# Side-chain changes in a nanobody against a HIT domain-containing protein

A loop tyrosine stands out at the site considered here on the target, a HIT domain-containing protein from the Terrabacteria group. The site also includes a polar patch with strand histidines, a hydrophobic patch and a loop near the C-terminus. The binder is a 121-residue nanobody (VHH).

Target sequence: MDCLFCKMIKGDVPCKKIYEDDLVIGILDLYPDSDGHTLIIPKEHYEDLTKIPNELLIHINDVVKEIMPTLMDKMKAKSFSTRVNYGESQAIKHYHMHLLPNYHMKPVTIKQDEAYDILKDVFKSN

Starting nanobody: EVQLVESGGGLVQAGGFLRLSCELRGSTLDGYVVAWFRQAPGKEREFVAGMKHLSYYAEFVKGRFTISRDNAKSTVYLQMSSLKPEDTAIYFCARPNGDYASVEFEAFDYWGRGTQVTVSS

Co-folded model of the target and the binder:
Amino acid sequence: MDCLFCKMIKGDVPCKKIYEDDLVIGILDLYPDSDGHTLIIPKEHYEDLTKIPNELLIHINDVVKEIMPTLMDKMKAKSFSTRVNYGESQAIKHYHMHLLPNYHMKPVTIKQDEAYDILKDVFKSN
Amino acid sequence: EVQLVESGGGLVQAGGFLRLSCELRGSTLDGYVVAWFRQAPGKEREFVAGMKHLSYYAEFVKGRFTISRDNAKSTVYLQMSSLKPEDTAIYFCARPNGDYASVEFEAFDYWGRGTQVTVSS
């Protein structure tokens, strides 16, 4: 499998993981659109929104509801956006949801490594 | 359709300066990373610098190159200084099609034709 996200999940390519459970990982985006920009990625490969089972979408939403308050607090965010792209705008053909604290409300001020230092141990119990 | 057009390459002496430009046609810069890669003869393409909201540089750059952008002109620049013969390569700009990119060239979908940079001793 040549999928970049599958390689990250297997450990073949490094990533800045801040969340993990049996079904998904949460990693920080290298080129964030907002401070703390996170990707929620299912461990199993589904190309896009039309392929992923609804039960997994429910689980992903549950993860977002669980982590959003703390992610917002740690990023000092007063707003929060999620984004799922489909088609030409979806860069990697492995379903992923973007989590975007303060998206379009505040300029980006910290790089991936700085966000990782803040978040790396925050969600470890899962 | 999205096209990336590089310019500004040429022959320069070691220690010299060049400014490369990458014009995006058919796209704005908003929401996308644009990156510079280079390829020397017999080598793989390698990441040089990338920019979205913040700038990112390969370790070998070590402050010698600066990436910048002009959103009104849909143009990304690579200011190259303290050039070394080892910097001799074809320089490409690239943009991903969508919502994710890395330092890996496989994460980029649109590529320019490249501009040759030759640094003589």

Numbering is sequential along each chain and follows no antibody scheme. In the starting model, binder Val33, Lys52, Tyr56 and Ala101 gather around target Tyr31, and Lys52 forms a salt bridge with target Asp33. CDR2 runs along target Val108 and Lys111, while CDR3 reaches the polar and hydrophobic patches.

All structures and outcomes below are computational predictions, and none has been checked by experiment. Each step mutates the running best and is compared with it.

## 1. Y100F

Binder Tyr100, in CDR3, rests against target Phe5, Asp29, Leu39 and Ile92. Removing its hydroxyl is predicted to impair binding, so tyrosine stays. Phe100 keeps the hydrophobic partners and adds target Leu4 but loses Asp29, which suggests that a polar tip suits the edge of this patch.

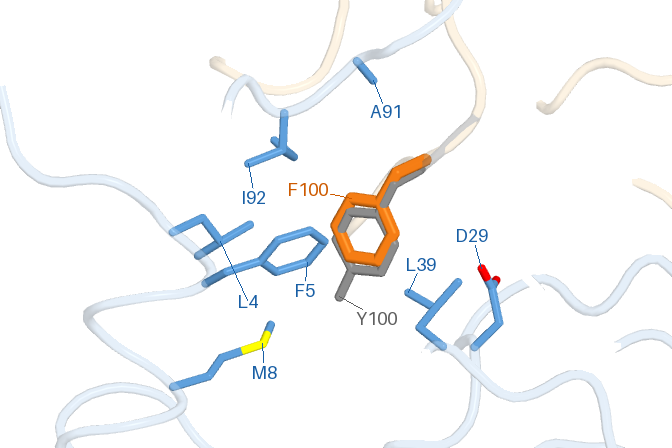
Y100F, with the old side chain in gray, the new one in orange and target residues, including Leu4, Phe5, Asp29, Leu39 and Ile92, in blue. Throughout, dashed lines are the polar contacts of just the one model drawn; the description keeps to bonds found in a majority of the models.

## 2. S55L

Ser55 in the binder's CDR2 hydrogen-bonds to target Lys111 through its backbone. Leucine leaves predicted binding about the same and is not adopted. The bond persists, plausibly because it needs no serine side chain, although binder Asn97 loses its hydrogen bond to the backbone of target Glu88.

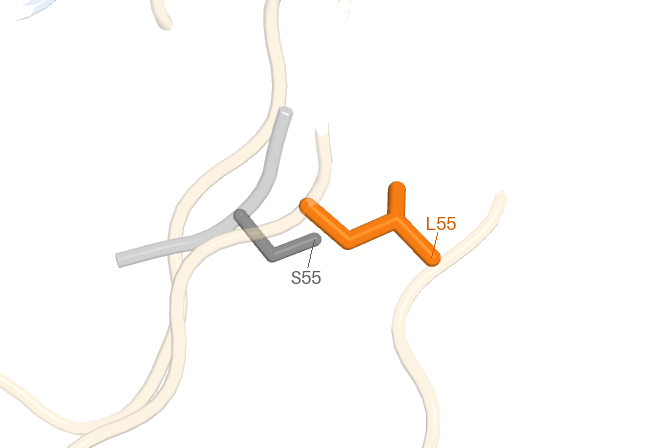
S55L, with no target residue near enough to be drawn.

## 3. E104Y

Binder Glu104, in CDR3, has no steady contact with the target. Tyrosine is predicted to improve binding and enters the running best. Tyr104 lies against target Val13, and this new nonpolar contact apparently outweighs losses in CDR2, where Ser55 gives up its bond to target Lys111 and Tyr56 leaves target Tyr31 and Lys111.

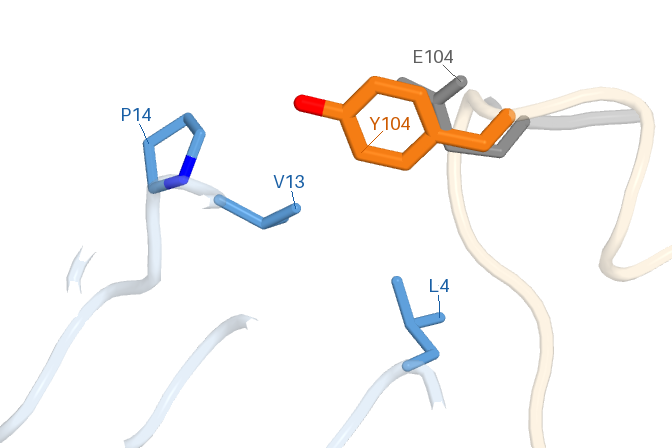
E104Y with target Leu4, Val13 and Pro14.

## 4. G50T

Gly50 in the binder's CDR2 only grazes target Tyr31. Threonine here is predicted to impair binding, and glycine is retained. Thr50 presses on Tyr31 and CDR2 gains other contacts, but binder Tyr56 loses target Leu30 and binder Tyr104 loses target Val13. The added bulk may shift how the nanobody sits.

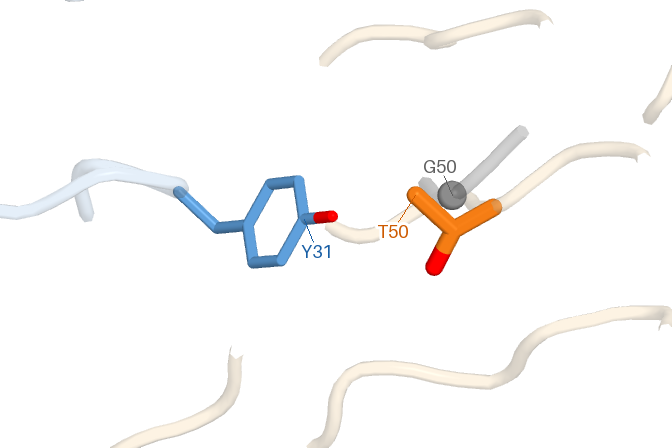
G50T beside target Tyr31.

## 5. Y56H

In the running best, CDR2 residue Tyr56 contacts target Leu30. The mutation to histidine is predicted to improve binding and is carried forward. His56 holds the Leu30 contact, and the backbone bond from binder Ser55 to target Lys111 returns. A smaller ring may let the loop settle more comfortably.

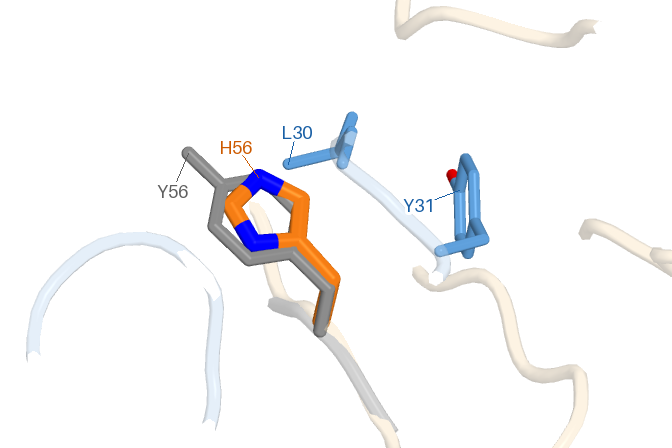
Y56H with target Leu30 and Tyr31.

## 6. L54W

Binder Leu54, in CDR2, now lies along target Val108, Thr109, Ile110 and Lys111. Tryptophan is predicted to impair binding and is discarded. It meets the same residues, but binder Ser55 loses its bond to Lys111 and binder Asp99 loses touch with target Gln90. The large ring probably displaces the loop, and gains elsewhere, including a salt bridge from binder Glu106 to target Lys7, do not compensate.

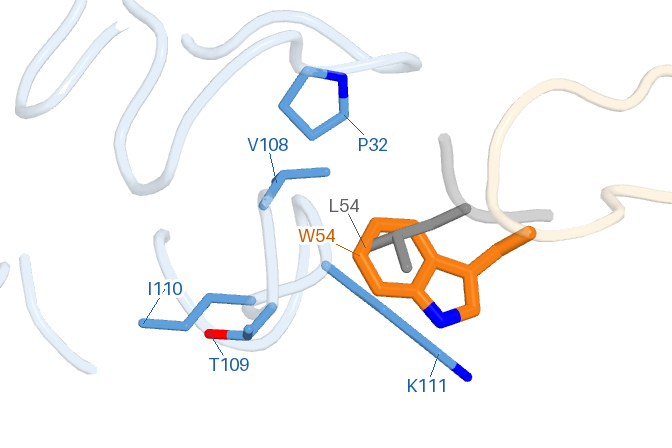
L54W with target Pro32 and Val108 through Lys111.

## 7. G50S

This step puts serine at binder Gly50, which brushes target Tyr31. The mutation is predicted to impair binding severely, so the running best stands. Ser50 touches and hydrogen-bonds to Tyr31, yet binder Leu54, His56 and Tyr104 part from target Thr109, Leu30 and Val13, respectively. As with threonine, a local gain seems to cost the wider fit.

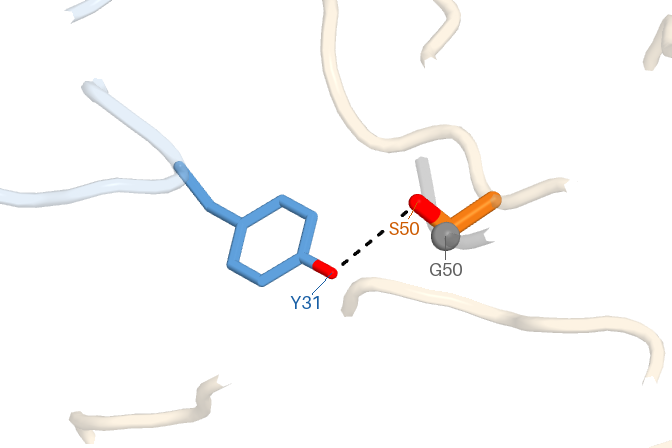
G50S beside target Tyr31.

## 8. S55Y

Tyrosine replaces binder Ser55, whose backbone bonds to target Lys111. It is predicted to impair binding, and serine remains. Tyr55 leans on Lys111 without that bond, and binder Lys52 loses its hydrogen bond to the backbone of target Tyr31. Since leucine is tolerated, the likely problem is that the larger aromatic ring moves the backbone.

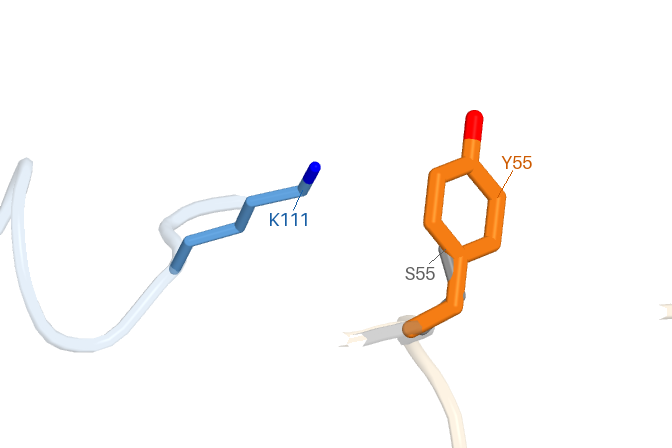
S55Y beside target Lys111.

## 9. A107V

Ala107 in the binder's CDR3 makes no lasting target contact. Valine is predicted to improve binding and joins the running best. Val107 just reaches target Leu4 and Ile92, while binder Lys52 loses its bond to the backbone of target Tyr31. Valine may fill out the hydrophobic patch or steady CDR3, though such light contacts hardly explain the gain.

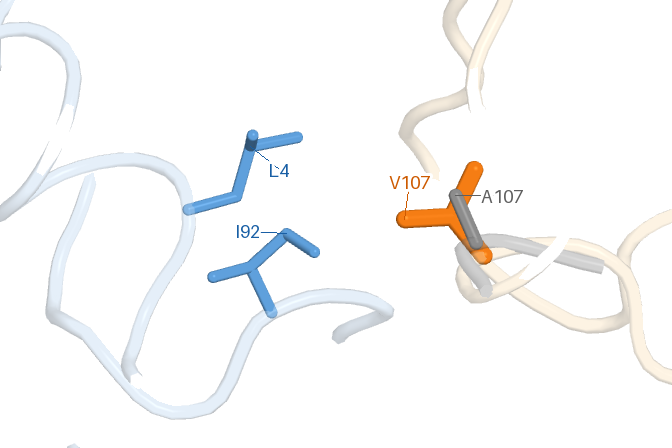
A107V with target Leu4 and Ile92.

## 10. L54W

With Val107 in place, tryptophan again replaces binder Leu54, which still lines target Val108 through Lys111. It is once more predicted to impair binding and is dropped. Trp54 finds no new partner, and although binder Lys52 and His56 gain bonds to the target backbone, binder Ser55 again loses its bond to Lys111. The repeat supports crowding as the cause.

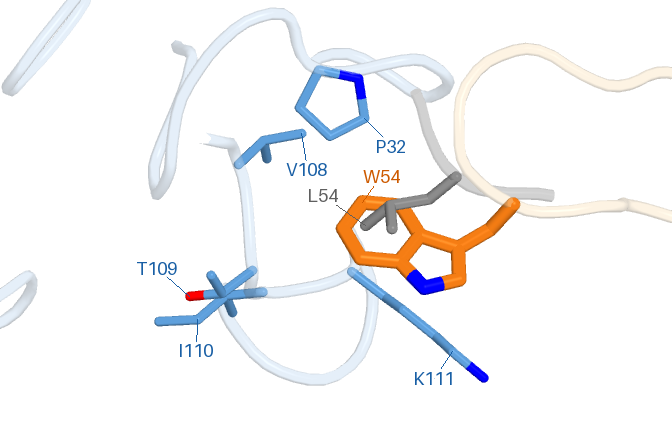
L54W alongside target Pro32, Val108, Thr109, Ile110 and Lys111.

## 11. G98D

Binder Gly98, in CDR3, skims target Glu88, Ser89 and Ala91. Aspartate is predicted to impair binding strongly and is not kept. Asp98 contacts target Ser89, Gln90 and Ala91 and bonds to the backbone of the latter two, but neighboring binder Asp99 loses its hydrogen bond to target Asn85. The added bulk and adjacent negative charge may disturb the placement of Asp99.

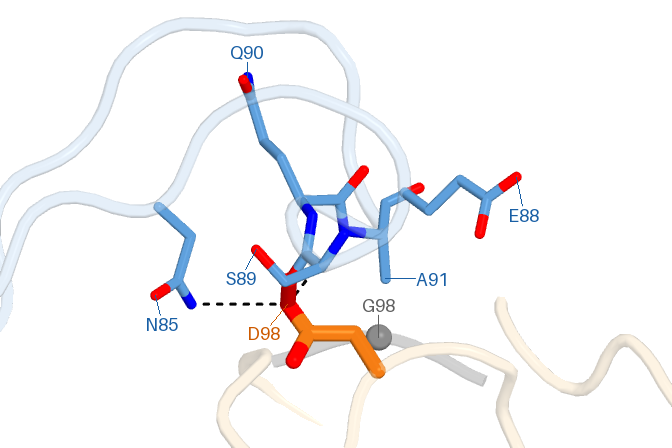
G98D with target Asn85 and Glu88 through Ala91.

## 12. G50N

Asparagine takes the place of binder Gly50, at the edge of target Tyr31. This is predicted to impair binding greatly, and glycine stays. The modelled complex is too uncertain for its contacts to be read, but the result agrees with a lack of room for a side chain.

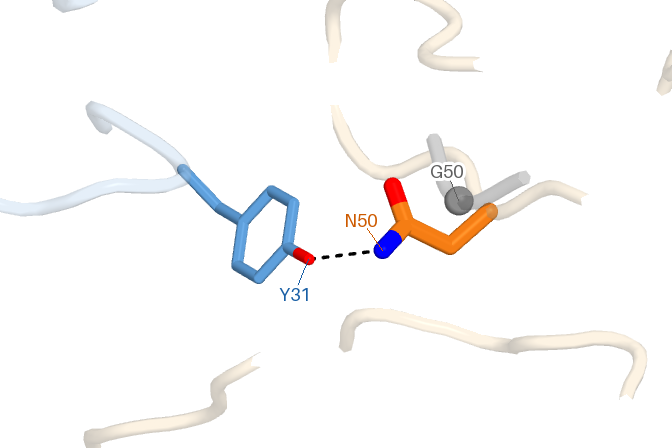
G50N beside target Tyr31.

## 13. D99E

Asp99 in the binder's CDR3 hydrogen-bonds to target Asn85, His96 and His98 and to the backbone of Ser89 and Ala91. Lengthening it to glutamate is predicted to impair binding, so aspartate is kept. Glu99 retains the bonds to Asn85, His98 and Ser89 but loses those to His96 and Ala91. Because the charge is unchanged, the extra methylene probably misplaces the carboxylate.

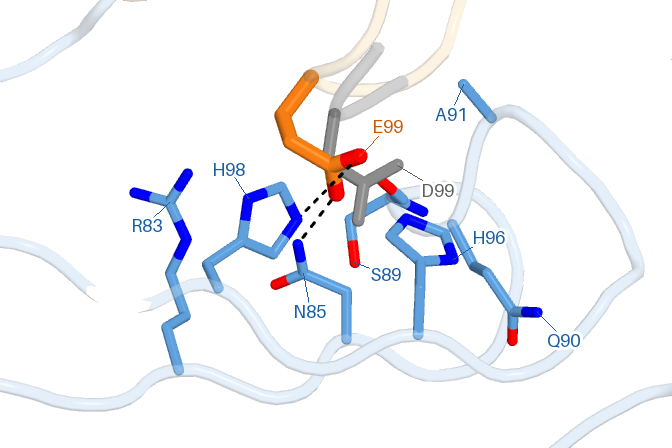
D99E among target residues including Asn85, Ser89, Ala91, His96 and His98.

## 14. G31N

The binder's Gly31, in CDR1, has no persistent partner on the target. Predicted binding is essentially unchanged with asparagine, which is not carried forward. Asn31 finds no partner either, so the position probably lies outside the interface.

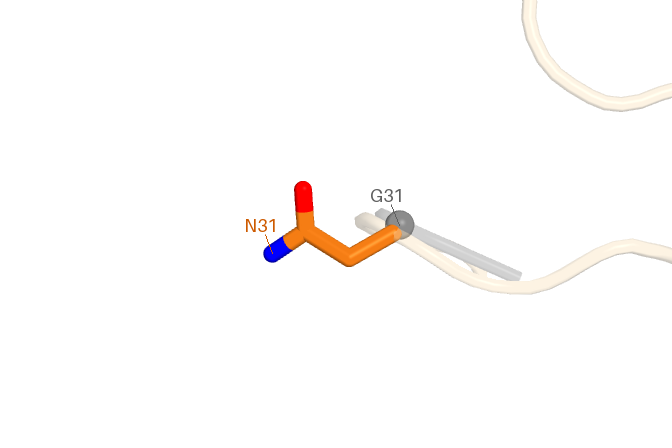
G31N, with no target residue close enough to show.

## 15. E106G

Binder Glu106, in CDR3, makes no stable contact with the target. Glycine is predicted to impair binding sharply, and the running best is unchanged. Gly106 also lacks a partner; elsewhere, binder Leu54 loses target Thr109 while binder Lys52 and His56 gain bonds to the target backbone. These contacts do not explain so large an effect, though glycine may loosen CDR3.

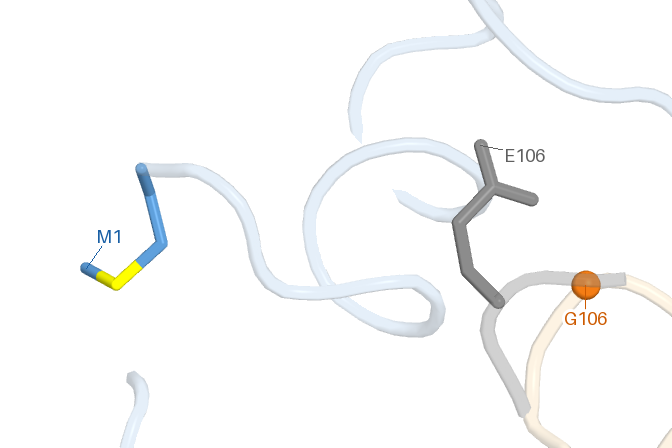
E106G with target Met1.

## The final design and what the target favors

The best design overall is E104Y/Y56H/A107V. Together these mutations are predicted to improve binding greatly over the start, and the interface is modelled with confidence.

Final nanobody: EVQLVESGGGLVQAGGFLRLSCELRGSTLDGYVVAWFRQAPGKEREFVAGMKHLSHYAEFVKGRFTISRDNAKSTVYLQMSSLKPEDTAIYFCARPNGDYASVYFEVFDYWGRGTQVTVSS

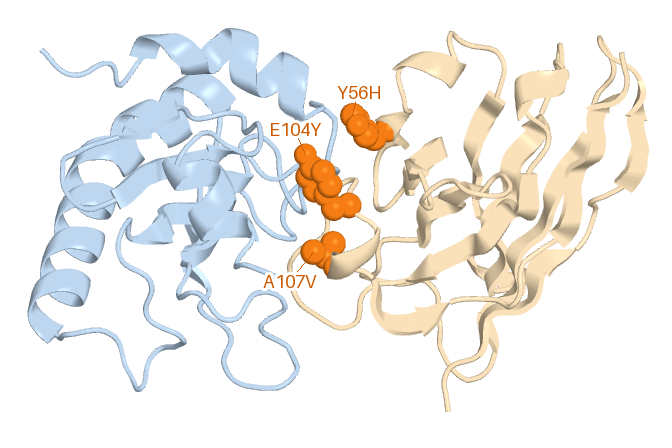
The final complex, with the target in pale blue, the binder in pale orange and the side chains of E104Y/Y56H/A107V as orange spheres.

The predictions favor a CDR3 that places the short carboxylate of Asp99 against target Asn85, His96 and His98, and Tyr100 against target Phe5, Leu39 and Ile92. They reward extending the nonpolar surface with binder Tyr104, which ends up on target Leu4 and Val13, and with Val107 nearby. In CDR2 they favor moderate sizes: Leu54 along target Val108 through Lys111, a residue at 55 that preserves the backbone bond to Lys111, and His56 on target Leu30. Binder Val33, Lys52 and Ala101 surround target Tyr31, with Lys52 paired to target Asp33, although no step tests them.

The predictions also favor keeping binder Gly50 and Gly98, where the side chains tried add local contacts or unsettle the pose while the design as a whole fares worse. They argue against large aromatics at binder positions 54 and 55, a longer acid at 99, loss of the hydroxyl at 100 and glycine at 106.